# Substitutions in a minibinder against a YchJ-like protein

The target is a bacterial YchJ-like middle NTF2-like domain-containing protein.

Target sequence: MQHCPCGSEQTFANCCEKYISGKESAPTAEILMRSRYSAYVTGNIDYIVATHHERDRDALEVNEIKTWSENSKWLGLKIVSTEKGGEKDTEGKVEFIANFDIAGSKQAHHEMSEFKKVDGKWYFVDGHQVHQSYTRNSPKLGRNDPCSCGSGKKFKKCCGA

Starting minibinder: MDEEFDFDLEDFEELERRVGQKGFQYAFFYYLLKILYERNGKREAREYLREALREIRKNPKKARKIYRRFKEELLRIAKEQ

Predicted complex (target, then binder):
Amino acid sequence: MQHCPCGSEQTFANCCEKYISGKESAPTAEILMRSRYSAYVTGNIDYIVATHHERDRDALEVNEIKTWSENSKWLGLKIVSTEKGGEKDTEGKVEFIANFDIAGSKQAHHEMSEFKKVDGKWYFVDGHQVHQSYTRNSPKLGRNDPCSCGSGKKFKKCCGA
Amino acid sequence: MDEEFDFDLEDFEELERRVGQKGFQYAFFYYLLKILYERNGKREAREYLREALREIRKNPKKARKIYRRFKEELLRIAKEQ
């Protein structure tokens, strides 16, 4: 028995599958976020597109979404916080961390996602990468670090490292 | 979150604008560039992004095609390392 990829400790069948299959609509923004993550893990790109807010849906690059889904080993989802997004709300935010591995490199995507309920159904609207305050206030020395120009595209960190 | 990854956000914002994609779709390219940064250094990652932008600026009607080509090459590089 496999647990749902979203981290709820339920099986996929008892958790996200019913939303991804279209049998039910996600009743909260958090549940929509969990089901969208599970759709990335299972490769159900149609669900990801269908649950995107229509304002920007036609601009989605479906192949980009598919490529990320297929080329990542998805390692887990953590819901960090929510702001509204309940069954009675029409707007909501979900802060999450998705962990994944690309080609042996583990990465963590930390995002504050925005959701809206339209005609009784929740949709993903937009996401903003969450940066710690020191990340935003970090010095920009890295951009201006002295490096020997023209060292080319080598696998080493900055040819002058 | 990675404190040593201080990539040039202005270049990423231009890429997003020119390919007509915002938010999530940039995340894959972003993480592929971050991997290049981690393995090959800041200068190589910065130059790669700037080369992609240079080609897109030269042929804006093909921005999505150029973006895809650069992303696919980054993925290939990551898998070879």

All structures and binding changes described here are computed predictions, not measurements.

## Round 1: Q25V

Binder Q25, in helix 2, rests against target L60 and E61. What Q25V produces is essentially unaltered predicted binding, so the starting design remains the incumbent. The pose shifts and valine meets target I65 and F124, probably trading one modest patch of contact for another.

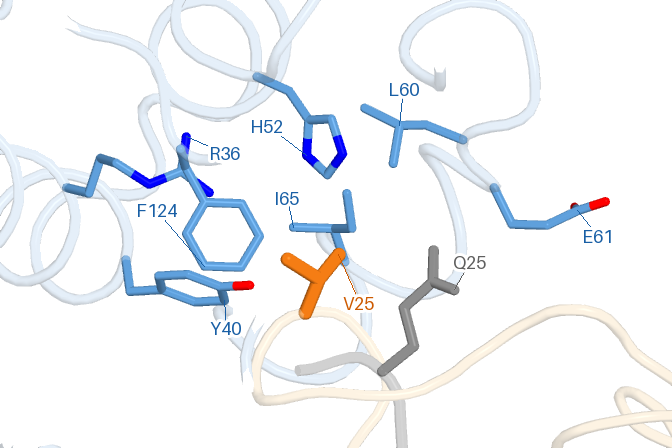
Q25V, with the old side chain gray, the new one orange, and target residues including L60, E61, I65 and F124 blue. Here and below, any dashes link polar atoms that lie close in one sampled model; the text counts only contacts that most of the models share.

## Round 2: Y31D

Binder Y31, in helix 2, lies among target W68, F100, Q107 and H109, hydrogen bonding to H109 and the A108 backbone. The predicted consequence of Y31D is a large loss of binding, and the incumbent stays. Aspartate retains only the F100 contact and the H109 bond. Replacing a broad ring with a short, charged group likely leaves this largely aromatic site poorly filled.

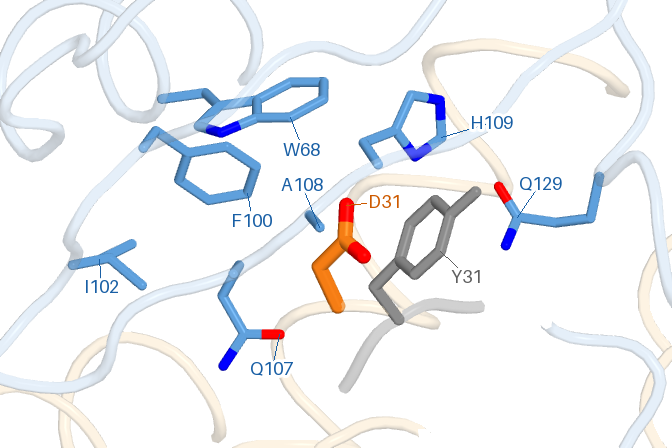
Y31D beside target W68, F100, Q107, A108 and H109.

## Round 3: R39Q and E44Y

Binder R39, in helix 2, hydrogen bonds to the backbone of target A103, while E44, in helix 3, has no stable partner. The modelled effect is unfavorable, and neither substitution is kept. Neither new residue holds a target contact. The lost backbone bond is a plausible cause, but cannot be separated from E44Y.

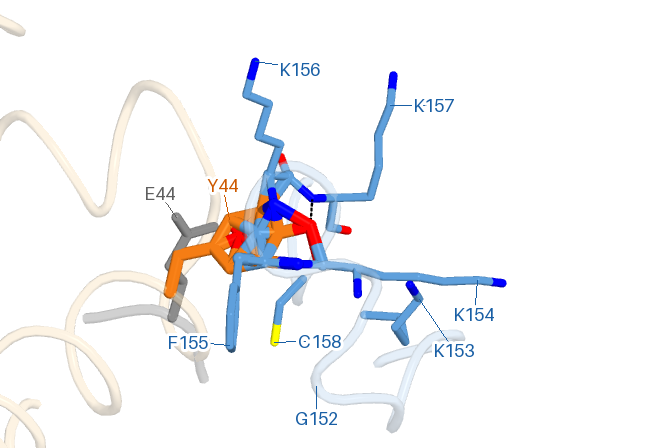
E44Y with the target stretch from G152 to C158.

## Round 4: E38Q

Binder E38, in helix 2, hydrogen bonds to target S105. Once E38Q is made, the predicted interaction is about as strong as in the incumbent, which stays. Glutamine bonds to target Q107 instead, while binder K34 loses its own bond there, suggesting a polar network that rearranges at little cost.

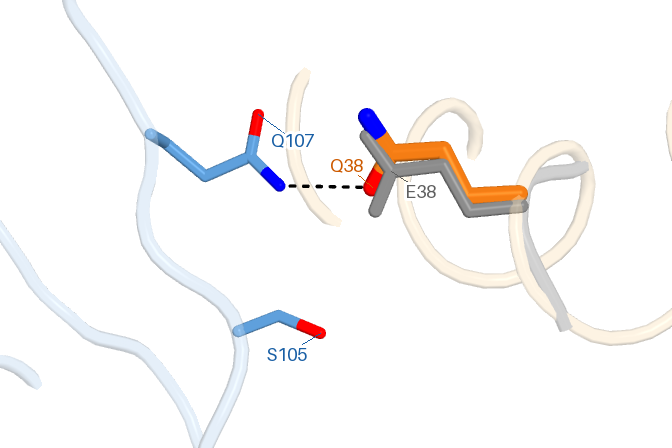
E38Q near target S105 and Q107, with the old binder overlaid on the new pose.

## Round 5: Y31Q and R43K

This round replaces binder Y31, seated against target W68, F100, Q107 and H109, and binder R43, which lacks a lasting contact from helix 3. The variant's computed binding is far weaker than the incumbent's, and it is dropped. Q31 keeps target F100 and the A108 backbone bond but loses the rest, and K43 stays unengaged. Given Y31D, the missing ring is the likelier cause.

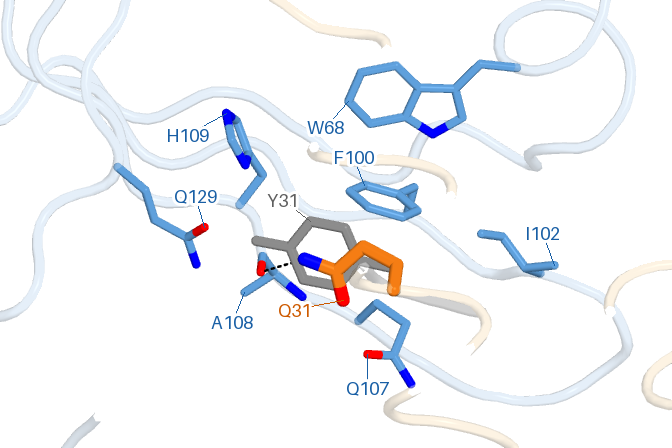
Y31Q among target W68, F100, Q107, A108 and H109.

## Round 6: F28L and K34I

In binder helix 2, F28 contacts target T67, W68 and I102, and K34 hydrogen bonds to target Q107. The pair produces much the same predicted binding and is not carried forward. Leucine keeps the phenylalanine's partners, while isoleucine touches target Y134. Position 28 seems to need hydrophobic bulk more than aromaticity.

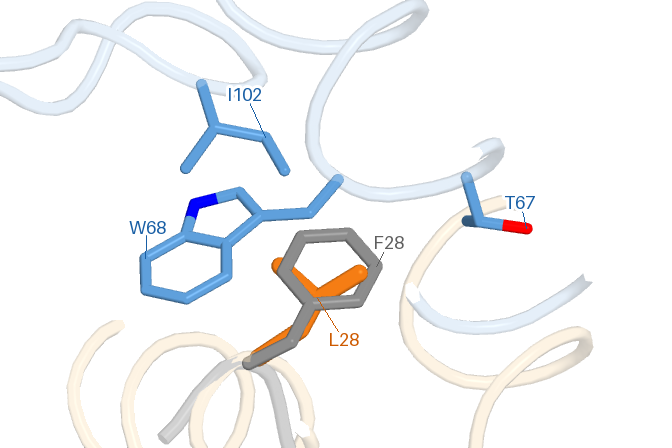
F28L against target T67, W68 and I102, with the old binder overlaid on the new pose.

## Round 7: L75K

Binder L75, in helix 4, leans on target N71. For complex formation, L75K means a large predicted loss, so leucine stays. Lysine contacts target T67 instead, and binder Q25 and Y30 lose target L60 and Q129, respectively. A charge here may disturb how helices 2 and 4 sit together on the target.

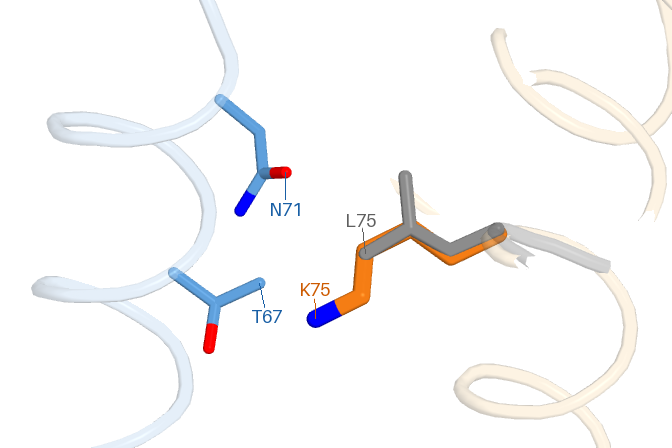
L75K near target T67 and N71, with the old binder overlaid on the new pose.

## Round 8: E3Q

Binder E3, in the N-terminal loop, touches target Y134. The computed effect of E3Q is neutral, leaving the incumbent in place. Glutamine finds no regular partner, while binder R64 gains a bond to the backbone of target A59. The Y134 contact appears dispensable or easily offset.

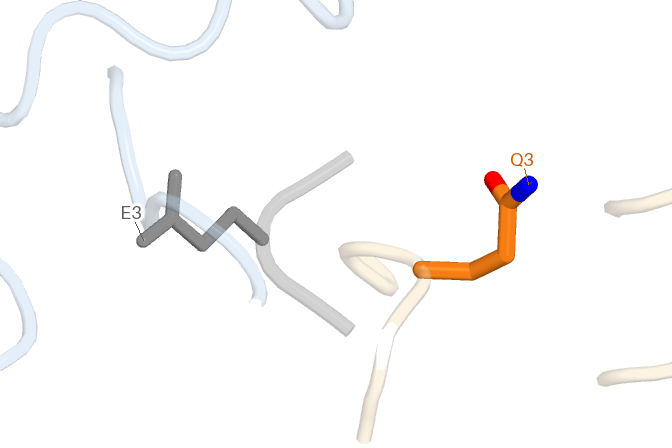
E3Q with the old binder overlaid on the new pose and no target residue near enough to draw.

## Round 9: L32F and E44Q

Binder L32, in helix 2, only grazes target I102, and binder E44 has no stable contact. Once both are substituted, the predicted interaction is severely undermined, and the pair is discarded. F32 now sits against I102, but binder I35 loses that contact and L75 leaves target N71; Q44 remains unengaged. The larger ring may crowd its neighbors, though its effect is not isolated.

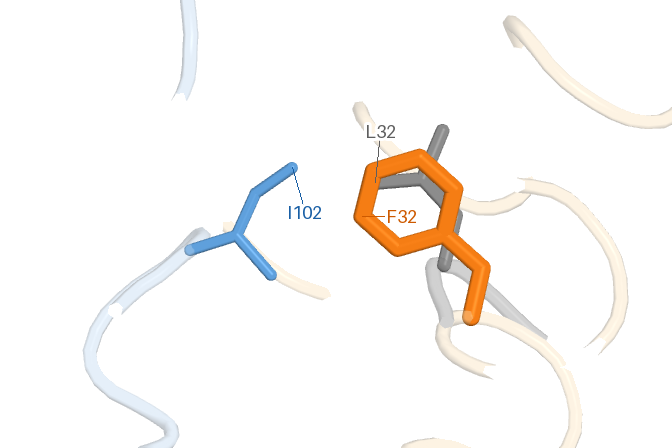
L32F beside target I102.

## Round 10: L32R and K42V

Binder L32, at the fringe of target I102, now changes alongside K42, a helix 3 residue without a steady partner. This variant's modelled binding is weaker than that of the incumbent, which stays. Neither new side chain engages the target, and binder Y30 and L75 lose target Q129 and N71. Leucine may help seat the helices in a way larger residues cannot, although both tests of position 32 include another substitution.

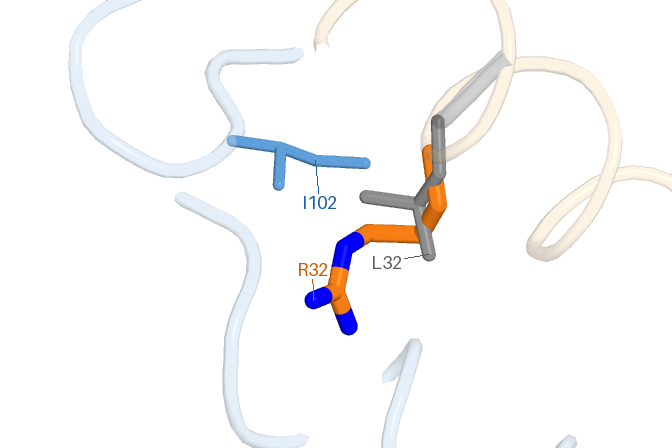
L32R beside target I102.

## Round 11: Q25Y and E38W

Aromatics replace binder Q25, which touches target L60 and E61, and binder E38, which bonds to target S105. What they produce is weaker predicted binding, and neither is kept. Y25 adds contacts with target E64 and I65 and a bond to the E61 backbone, whereas W38 holds nothing consistently. Losing the hydrogen bond at 38 may outweigh those gains, but either substitution could be responsible.

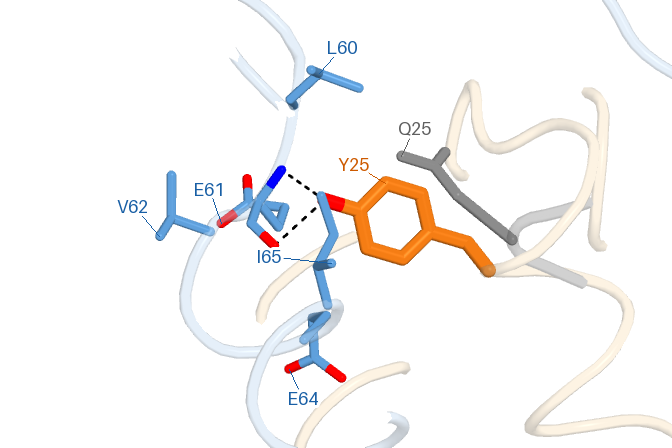
Q25Y near target L60, E61, E64 and I65, with the old binder overlaid on the new pose.

## Round 12: G41Y

Binder G41 lies in the loop between helices 2 and 3, with no persistent target contact. The consequence of G41Y is a loss in computed binding, so glycine remains. Tyrosine gains no partner, and target S105 switches its bond from binder E38 to R39. The contacts explain little here; the turn may depend on glycine's backbone freedom.

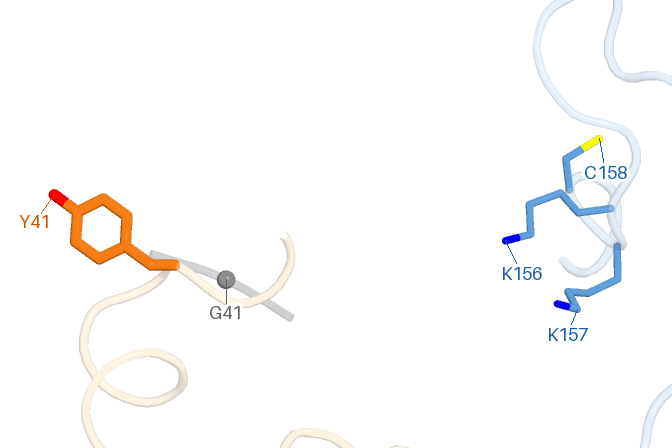
G41Y with target K156, K157 and C158.

## Round 13: F24M and E47K

Binder F24, early in helix 2, nestles against target Y40 and W68, while E47, in helix 3, is unengaged. The predicted effect is neutral, and the incumbent is retained. Methionine keeps those partners and adds target H109, while K47 makes no stable contact. A flexible hydrophobic chain can apparently stand in for the ring.

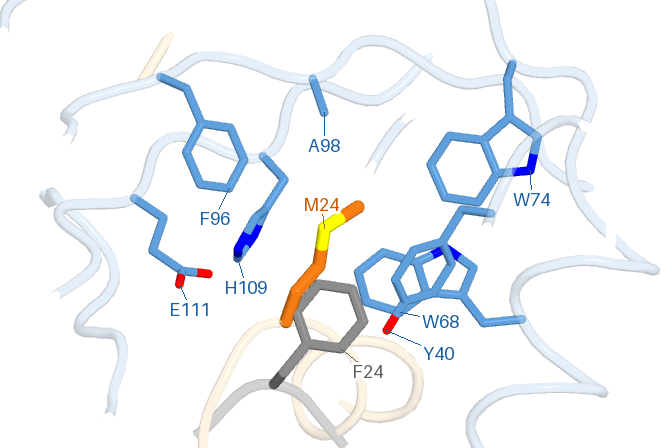
F24M among target Y40, W68, W74, F96 and H109.

## Round 14: Q25N and R64K

Binder Q25 touches target L60 and E61, and binder R64, in helix 4, forms a salt bridge with that same glutamate. With both substituted, the modelled interaction is preserved, and the incumbent stays. Lysine maintains the bridge, while asparagine merely brushes target L60, E64 and I65. Positive charge probably suffices at 64, and close packing at 25 seems optional.

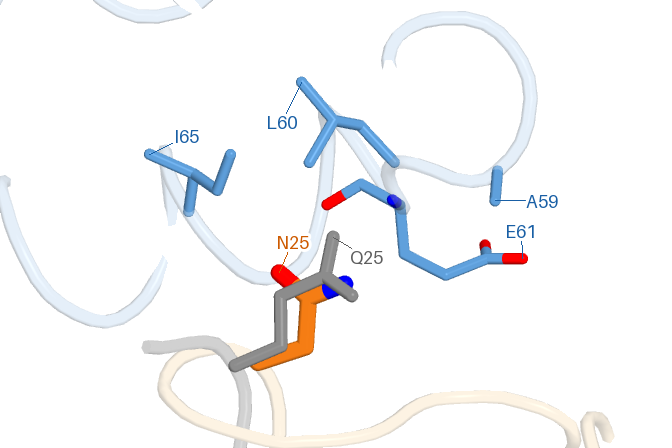
Q25N near target A59, L60, E61 and I65.

## Round 15: F28M and Y31H

Binder F28 contacts target T67, W68 and I102, while Y31 contacts target W68, F100, Q107 and H109 and bonds to H109 and the A108 backbone. This variant's predicted binding is stronger, and it becomes the incumbent.

M28 keeps T67 and W68 and exchanges I102 for target N71. H31 gives up W68 and the backbone bond but stays against F100, Q107 and H109, hydrogen bonding to the latter two. Unlike aspartate or glutamine, histidine combines a flat ring with polar atoms, which may suit this mixed surface. Neither substitution is tested alone, so the gain belongs to the pair.

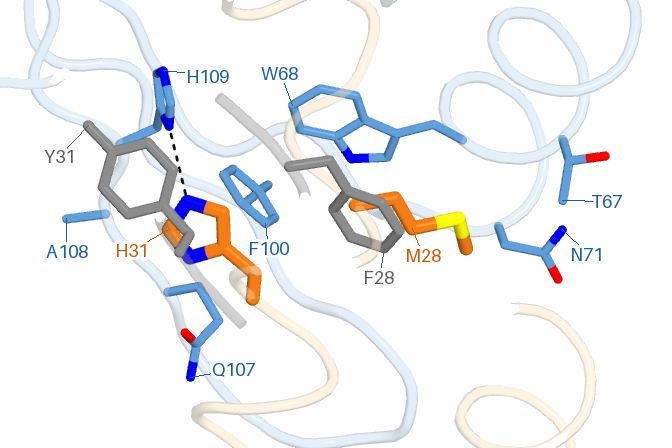
Y31H and F28M with target T67, W68, N71, F100, Q107 and H109.

## Round 16: F24Y

In the new incumbent, binder F24 sits among target Y40, W68, W74, F96, A98 and H109, with a backbone hydrogen bond to target E111. The computed effect of F24Y is favorable, and it is carried forward.

Tyrosine occupies a different site, against target H52, F124, D126 and G127, and hydrogen bonds to H52. In the shifted pose, binder K22 gains a salt bridge with target D56. The hydroxyl plausibly favors this more polar site, offering a bond that neither phenylalanine nor methionine readily supplies.

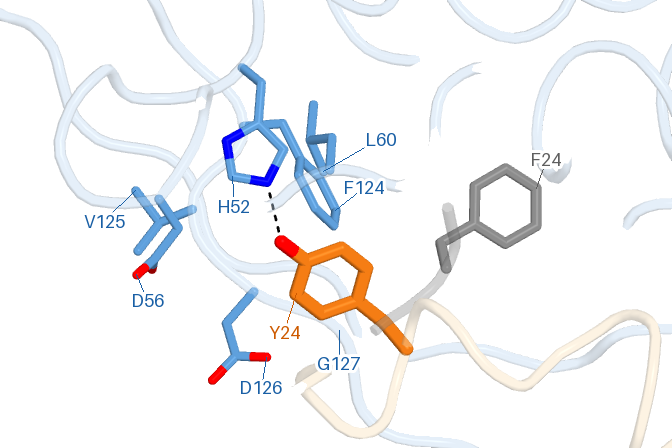
F24Y near target H52, D56, F124, D126 and G127, with the old binder overlaid on the new pose.

## The design with F24Y, F28M and Y31H

The best design carries these three substitutions, and its predicted binding is far better than the starting design's, with a confidently modelled interface.

Final sequence: MDEEFDFDLEDFEELERRVGQKGYQYAMFYHLLKILYERNGKREAREYLREALREIRKNPKKARKIYRRFKEELLRIAKEQ

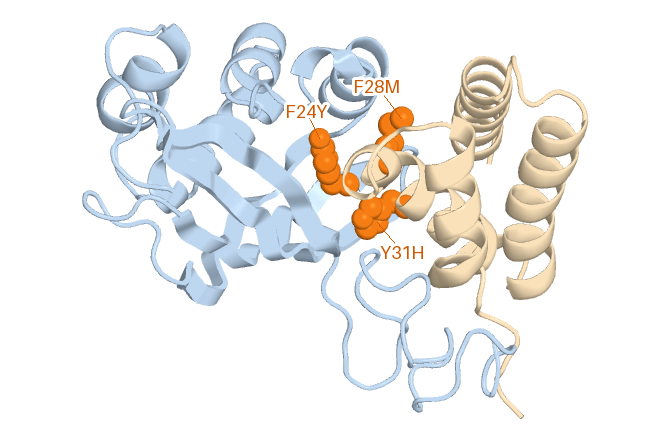
The final complex, with the target pale blue, the binder pale orange, and the F24Y, F28M and Y31H side chains as orange spheres.

## What this target wants

The predictions favor an interface carried by binder helix 2. Position 24 does best with tyrosine, bonded to target H52. Position 28 suits a hydrophobic side chain against target T67 and W68, and position 31 a hydrogen-bonding ring against target F100, Q107 and H109; methionine with histidine is the best pairing tried. Farther along, the favored design keeps polar residues at 38 and 39 to bond with target S105, Q107 and the A103 backbone. Helix 4 contributes leucine at 75, beside target N71 and I102, and a positive charge at 64 for target E61.

The predictions argue against removing the ring at binder position 31, putting lysine at 75, or replacing G41 with tyrosine. Less certainly, because the substitutions come paired, they disfavor enlarging L32 or giving up the hydrogen bonds at 38 and 39. Binder positions 3 and 25 tolerate small changes, but added contacts alone do not guarantee better predicted binding.